User: The target is a DUF3263 domain-containing protein from Williamsia.

Target sequence: MATSDTSAPVVSAAAVLAFGRRWSAYGGGPAEDIMVEFGWTSDRFFTELLQLLSTHPPGDLPAPVVASMIEVCRRRIWMGQ

Starting antibody Fv, numbered sequentially along each chain: VH: QVQLVQSGAEVKKPGSSVKVSCKASGGTYSSYVISWVRQAPGQGLEWMGWINIKKGKKNYAQKFQGRVIITADESSNTAYMELNSLKSEDTAVYYCAKIEGLQDPRVRGLYVEVIGIWGQGTMVTVSS VL: DIVLTQTPLSLPVSLGDQASISCRSSQSLVDGNPFNYLHWYLQKPGQSPKLLIYKTSNRFSGVPDRFSGSGSGTDFTLKISRVEAEDLGVYFCSQADSKVRYTFGAGTKLELK

The predicted pose of the binder on its target:
């Protein structure tokens, strides 16, 4: 584990999931908002979100909603948007 | 500005194969999603498939599954479409086109994927 | 697969006329689904197709405001308020599904009377 940079923003899985839930019906959300909130490119954000949804889906989301969010992540990653 | 340049016209015999190239240049992105669409003389447009040049992900139209092979060479930013077991019905202009992500002006952050910039087309004639 | 049916297949006009082209989909293209949108292309004689309208009504860059699109569900319309000579050619509607698989209508030829 690399030594953390104390000036870097701390990003939680909950924040990633909350953003994903908010924007899923809109194709996943603006790259500029992702950069402001997380300090990440869109590619990194959707890779992280896809991993979270695939390994530890939140129990309060219906399975069809999780499946839709996963599809959005894959589309954003593969199309490079 | 993105520009797509395709290989030249080809005349082929039935049963053979053709491989058309599409070189992408320009733009600000290092990754291109290239779609292939054909048009038989006097007829409409048929989507064949697409490839993300950098990531290698691809998708084929069901009609062409098993006969079309779409590939890419990232180092030259070139996509290829190979169509096997050619028949006279495969005579057509074959286009490559870049899939664009366009922002919806009314819904902030909503991106719409659509076929945007097209190459000049490659005429493939299949005759006995 | 979603089938797009265009009417009419041929539309003879005089310059200055209003033109209207219809595209009907075999399945509802639901608003709010990020992947099932209706688009319009123009192919002028001897040229590659060019994008005109995306997501029902958004004009692509450089497309004149005499072009407008509308519709929802299964019924979509492209209108040209005053046809100019440069508008002649074949118009195609198109959609991409959630797997980014495209289909096209058969085309509508806009031609002089």
């Amino acid at each position: 584990m690399a030594t953390s940079d104390t000036s870097a923003p701390v990003v939680s899985a909950a924040a990633v999931l909350a953003f994903g839930r908010r924007w899923s019906a809109y194709g996943g959300g603006p790259a500029e908002d992702i950069m402001v909130e997380f300090g990440w490119t869109s590619d990194r954000f959707f890779t992280e979100l896809l991993q979270l949804l695939s390994t530890h889906p939140p129990g309060d989301l219906p399975a069809p909603v999780v499946a839709s969010m996963i599809e959005v992540c894959r589309r954003r990653i593969w199309m490079g948007q | 500005q993105v520009q797509l340049v395709q290989s030249g016209a080809e005349v082929k015999k039935p049963g053979s194969s053709v491989k058309v190239s599409c070189k992408a240049s320009g733009g600000t992105y290092s990754s291109y999603v290239i779609s292939w669409v054909r048009q038989a003389p006097g007829q409409g447009l048929e989507w064949m498939g697409w490839i993300n040049i950098k990531k290698g992900k691809k998708n084929y139209a069901q009609k062409f599954q098993g006969r079309v092979i779409i590939t890419a060479d990232e180092s030259s930013n070139t996509a290829y479409m190979e169509l096997n077991s050619l028949k006279s019905e495969d005579t057509a202009v074959y286009y490559c086109a870049k899939i664009e992500g366009l922002q919806d002006p009314r819904v902030r952050g909503l991106y719409v994927e659509v076929i945007g910039i097209w190459g000049q087309g490659t005429m493939v004639t299949v005759s006995s | 697969d979603i089938v797009l049916t265009q009417t009419p297949l041929s539309l003879p006009v005089s310059l200055g006329d209003q033109a209207s082209i219809s595209c009907r989909s075999s399945q509802s293209l639901v608003d709010g689904n990020p992947f099932n949108y209706l688009h319009w292309y123009l192919q002028k004689p001897g040229q590659s197709p060019k994008l005109l309208i995306y997501k029902t009504s958004n004009r692509f860059s450089g497309v004149p405001d005499r072009f407008s699109g509308s519709g929802s569900g299964t019924d979509f319309t492209l209108k040209i308020s005053r046809v100019e000579a440069e508008d002649l050619g074949v118009y195609f509607c198109s959609q991409a599904d959630s797997k980014v698989r495209y289909t096209f209508g058969a085309g509508t030829k806009l031609e002089l009377k």

Advisor: All structures and binding changes here are computed predictions, not laboratory measurements.

User: Light V100, in CDR-L3, rests against target R75 and M79. Is light V100->D predicted to reduce binding?

Advisor: Yes, predicted binding drops, so the starting design stays. No reliable bound arrangement emerges. Aspartate might seem a good partner for arginine, but burying a charge beside methionine probably costs more than that attraction repays.

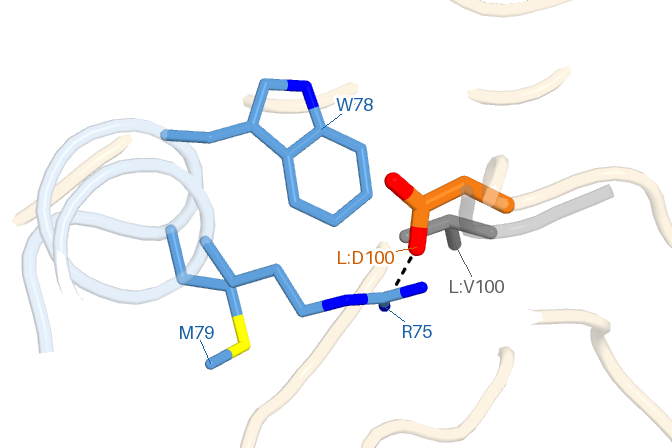
Light V100->D beside target R75, W78 and M79, with the old side chain gray, the new one orange and target residues blue. The close-ups each come from a single predicted structure, whose polar contacts are dashed; the discussion ignores those that don't recur across predictions.

User: Heavy V33, in CDR-H1, touches target M79, and heavy K57, in CDR-H2, lies against target W78. Would heavy V33->F/K57->Y strengthen the modelled grip?

Advisor: No, the modelled grip weakens, and both swaps are dropped. The antibody cannot be placed with confidence. The aromatic rings may crowd the end of the target's helix, though neither swap can be blamed individually.

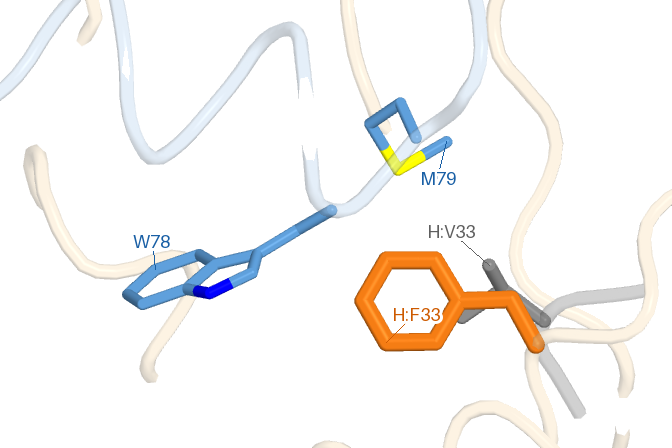
Heavy V33->F with target W78 and M79.

User: Light F35, in CDR-L1, covers target E71, V72 and R75. What does light F35->A do to predicted binding?

Advisor: Nothing notable; predicted binding holds steady, and the swap is not kept. Alanine only grazes target R75, and heavy K55 loses its hydrogen bond to the target I77 backbone. However, light N33 now hydrogen-bonds to target S24 and S68 and touches V72, which may compensate for the missing ring.

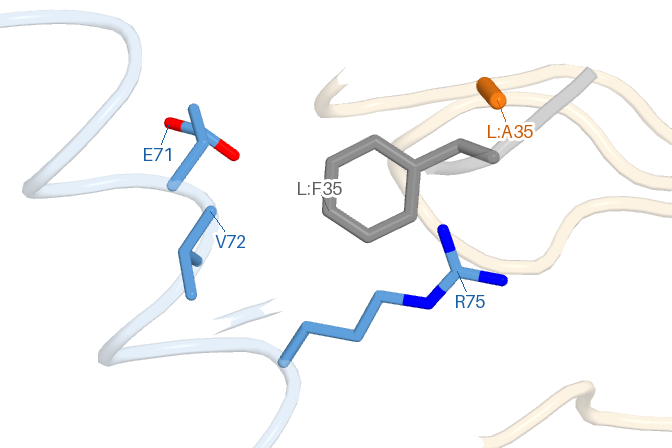
Light F35->A with target E71, V72 and R75.

User: Quick check on heavy V33->L, at the valine touching target M79: predicted gain, loss, or wash?

Advisor: A predicted loss, so valine stays. No dependable complex emerges. Leucine is also hydrophobic, but longer and differently branched. Together with the phenylalanine variant, this suggests there is little spare room beside target M79 at this position.

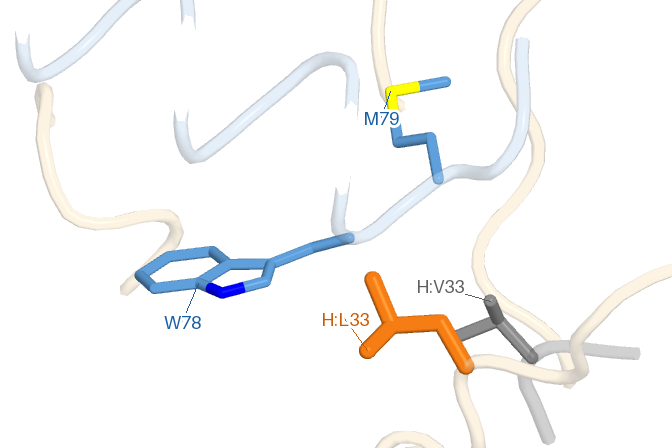
Heavy V33->L with target W78 and M79.

User: Light F35 lies across target E71, V72 and R75. Does the light F35->L variant lose or gain predicted affinity against the best design so far?

Advisor: Neither; predicted affinity is similar, and phenylalanine remains. Leucine keeps only the contact with target R75, while heavy W50 picks up target W78. Since alanine is also tolerated, the ring appears dispensable despite the surface it covers.

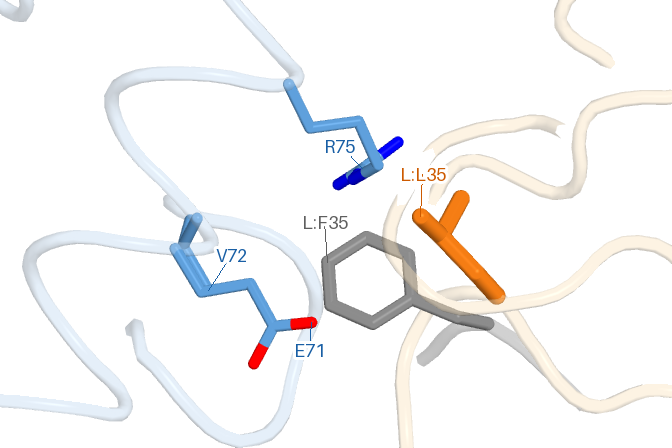
Light F35->L with target E71, V72 and R75.

User: Light S98, in CDR-L3, touches and hydrogen-bonds to target E71. Does light S98->K reduce computed binding?

Advisor: No, computed binding holds, and the swap is not adopted. Lysine merely brushes target E71 and R75, forming no salt bridge. Light K99 already pairs with that glutamate in the starting design, so another positive charge may add little. The serine's hydrogen bond also seems expendable.

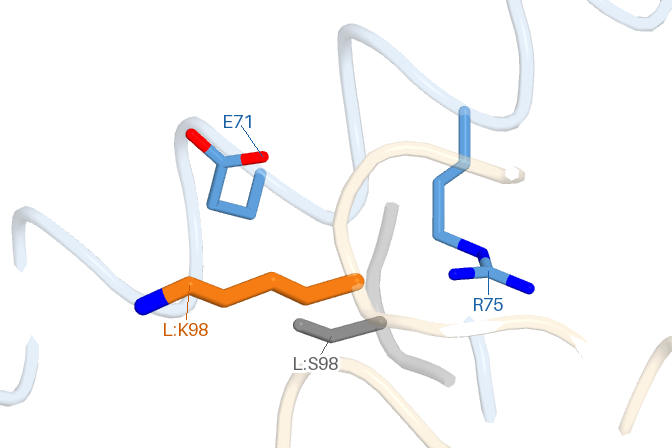
Light S98->K with target E71 and R75.

User: Heavy E100, in CDR-H3, grazes target Q81, and light P34, in CDR-L1, skims target S24, A25, G27 and R75. Would heavy E100->Q/light P34->Q strengthen the predicted grip?

Advisor: No, predicted binding stays roughly where it was, so the starting design still stands. Neither glutamine makes a lasting target contact, although heavy W50 gains one with target W78. Both original residues are peripheral here, which probably explains the indifference.

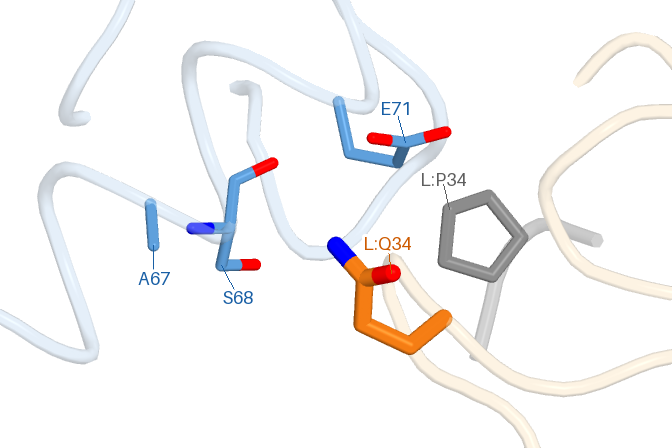
Light P34->Q with target A67, S68 and E71, the old binder laid onto the new pose.

User: Heavy G101, in CDR-H3, makes only glancing contact with target Q81. What does heavy G101->R do to modelled binding?

Advisor: It greatly strengthens modelled binding, making this the best design so far. Arginine lies against target Q81 and hydrogen-bonds to its backbone. The gain comes despite the like charge of nearby target R76, and despite heavy E113 losing its packing against target R75 and M79. Arginine's long side chain and broad tip probably engage surface that glycine cannot reach.

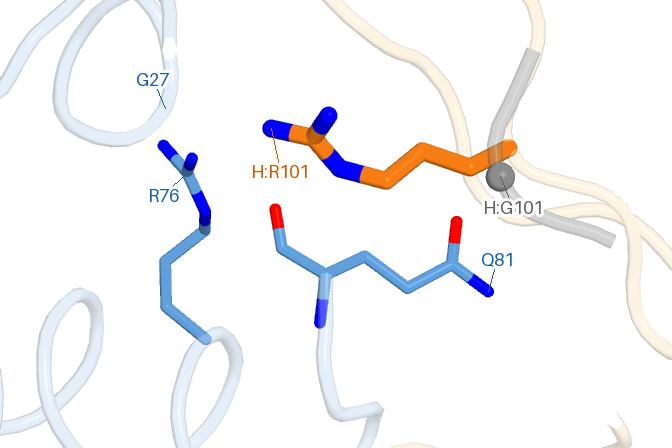
Heavy G101->R with target G27, R76 and Q81.

User: Heavy V107, in CDR-H3, sits against target Y26. For heavy V107->I, is the prediction a gain, loss, or wash?

Advisor: A predicted wash, so valine is retained. Isoleucine meets the same tyrosine, while light F35 loses a contact with target G27. Either branched hydrophobic side chain seems sufficient against this ring.

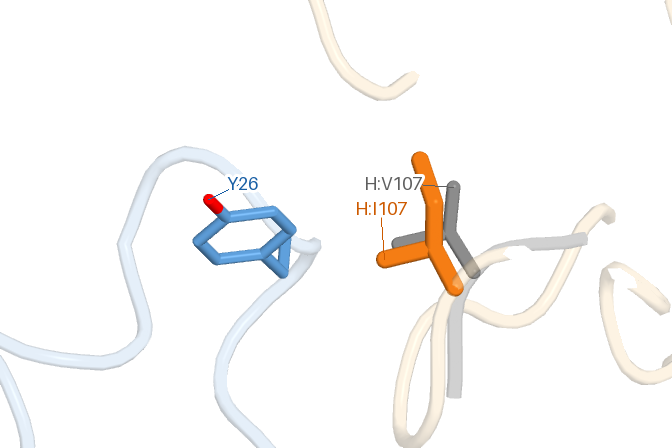
Heavy V107->I with target Y26.

User: Heavy R108, in CDR-H3, forms a salt bridge with target D33. Does the heavy R108->F variant lose or gain predicted affinity?

Advisor: It loses a great deal of predicted affinity and is discarded. The binding position becomes uncertain. Phenylalanine cannot pair with aspartate, so the swap probably removes an anchor and puts a bulky nonpolar ring beside an acidic patch.

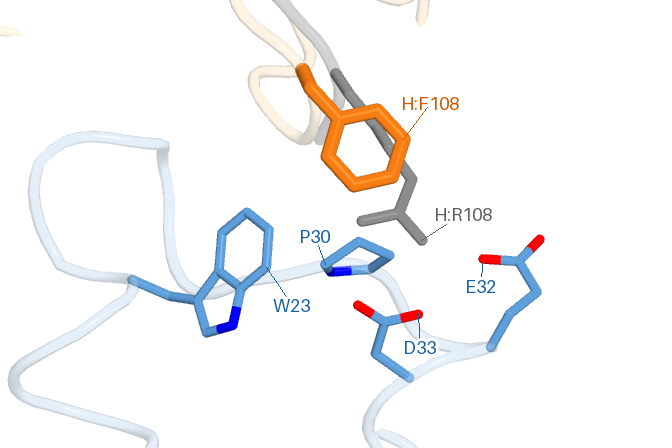
Heavy R108->F with target W23, P30, E32 and D33.

User: Heavy R101 sits near target R76, touching target Q81 and bonding to its backbone. Is heavy R101->T expected to reduce binding?

Advisor: Yes, expected binding falls, and arginine stays. Threonine still touches target Q81 but lacks the hydrogen bond. Light D97 also loses its backbone bond to target R75, while light S98 gains contact with target E71. Arginine's reach apparently matters more than relieving the repulsion from target R76.

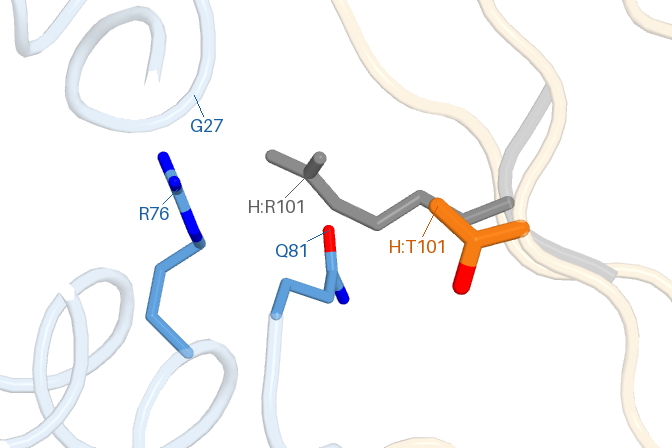
Heavy R101->T with target G27, R76 and Q81.

User: Heavy L110, in CDR-H3, contacts target Y26, and light V100 contacts target R75 and M79. Would heavy L110->M/light V100->L strengthen the computed grip?

Advisor: Yes, computed binding strengthens, and both swaps enter the best design so far. Each new residue keeps its predecessor's partners. Heavy E113 regains packing with target R75, light F35 touches target E71, and light K99 forms a salt bridge with that glutamate. Heavy W50 lets go of target M79, and light F35 of target G27. The reshaped hydrophobic contacts may seat the loops better, but neither swap can take the credit alone.

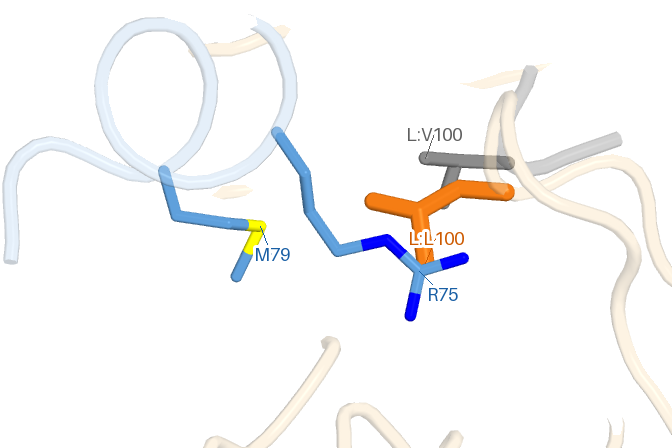
Light V100->L with target R75 and M79.

User: Heavy R101 now lies against target R76 and Q81, and heavy M110 against target Y26. What does heavy R101->K/M110->L do to predicted binding?

Advisor: It sharply weakens predicted binding, so neither swap is kept. Lysine hydrogen-bonds to the target Q81 backbone and remains near target R76, but lacks arginine's packing. Leucine still touches target Y26. The heavy E113, light F35 and light K99 contacts just gained disappear, and light F35 returns to target G27. Lysine may keep the repulsion without the snug fit, though losing methionine could also contribute.

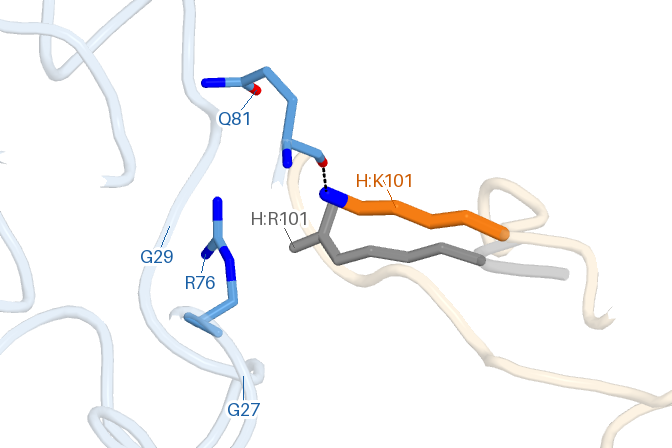
Heavy R101->K with target G27, G29, R76 and Q81.

User: Heavy V107 touches target Y26, and heavy R108 pairs with target D33. Quick check on heavy V107->I/R108->G: modelled gain, loss, or wash?

Advisor: A modelled loss, and the pair is dropped. Isoleucine stays on target Y26, but glycine only brushes target W23, and the salt bridge is gone. Since the isoleucine swap alone was neutral in an earlier design, removing arginine is the likelier cause.

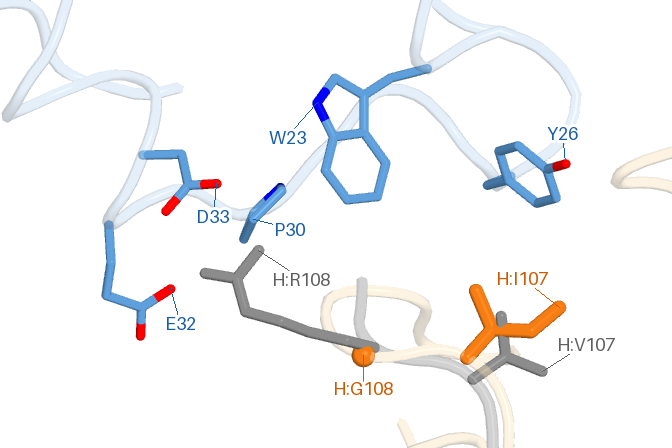
Heavy V107->I/R108->G with target W23, Y26, P30, E32 and D33.

User: Heavy N52, in CDR-H2, hydrogen-bonds to the backbone of target W78. Does heavy N52->D lose or gain predicted affinity against the best design so far?

Advisor: It loses predicted affinity by a wide margin, so asparagine remains. No trustworthy bound structure emerges. Asparagine probably donates its hydrogen bond to a backbone carbonyl at the helix end. Aspartate has nearly the same shape but cannot donate, and its negative charge would face that oxygen.

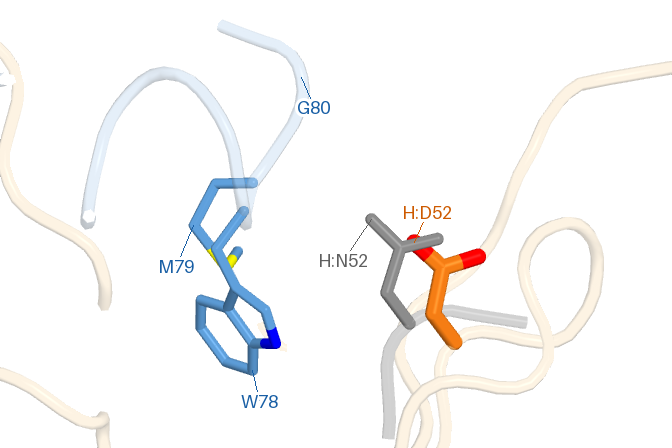
Heavy N52->D with target W78, M79 and G80.

User: Heavy K57 lies against target W78. Does heavy K57->I reduce predicted binding?

Advisor: No, it increases predicted binding, and the swap is kept. Isoleucine maintains the contact with target W78, and heavy R101 adds one with target M79. A compact hydrophobic side chain probably suits the tryptophan better than a flexible, charged one. The earlier tyrosine came with a second swap, so its own effect remains unclear.

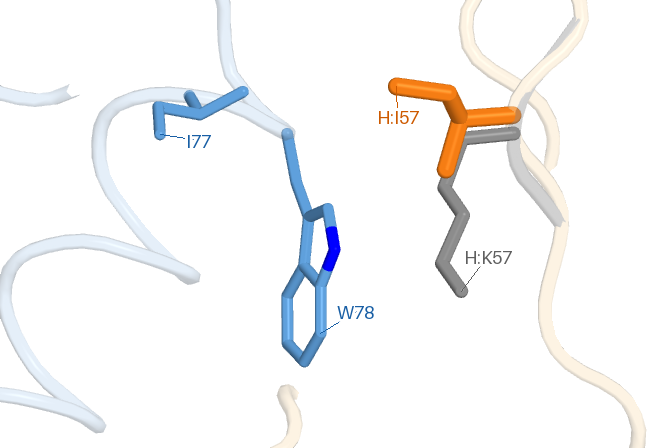
Heavy K57->I with target I77 and W78.

User: Which design comes out best overall?

Advisor: The one carrying heavy K57->I/G101->R/L110->M and light V100->L. It is predicted to bind far better than the start, with moderate confidence in the modelled interface.

Final sequence: VH: QVQLVQSGAEVKKPGSSVKVSCKASGGTYSSYVISWVRQAPGQGLEWMGWINIKKGIKNYAQKFQGRVIITADESSNTAYMELNSLKSEDTAVYYCAKIERLQDPRVRGMYVEVIGIWGQGTMVTVSS VL: DIVLTQTPLSLPVSLGDQASISCRSSQSLVDGNPFNYLHWYLQKPGQSPKLLIYKTSNRFSGVPDRFSGSGSGTDFTLKISRVEAEDLGVYFCSQADSKLRYTFGAGTKLELK

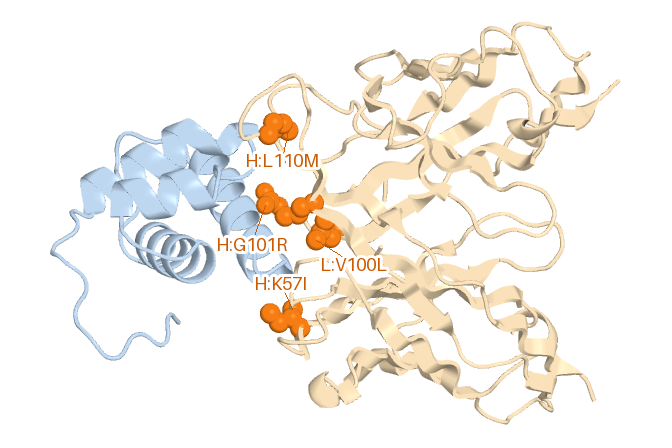
The whole final complex, with the target pale blue, the binder pale orange and side chains that differ from the start as orange spheres.

User: What does this target want from a binder?

Advisor: The predictions favor well-fitted hydrophobic side chains around target R75, W78 and M79: a small valine at heavy 33, isoleucine at heavy 57 and leucine at light 100. Heavy W50 and I99 also line this patch. Target Y26 takes valine or isoleucine at heavy 107, alongside methionine at heavy 110, whose predicted benefit is seen only together with light L100.

They also favor specific polar partners: arginine at heavy 101 against target Q81, arginine at heavy 108 for target D33, and a hydrogen-bond donor, asparagine, at heavy 52 for the target W78 backbone. Salt bridges from heavy K55, heavy E113 and light K99 to target D43, R75 and E71, respectively, complete the modelled interface, though no variant tests them directly. Light 35 and 98 appear tolerant.

The predictions argue against extra bulk at heavy 33, aspartate at heavy 52 or light 100, and replacing the arginine at heavy 101 or 108.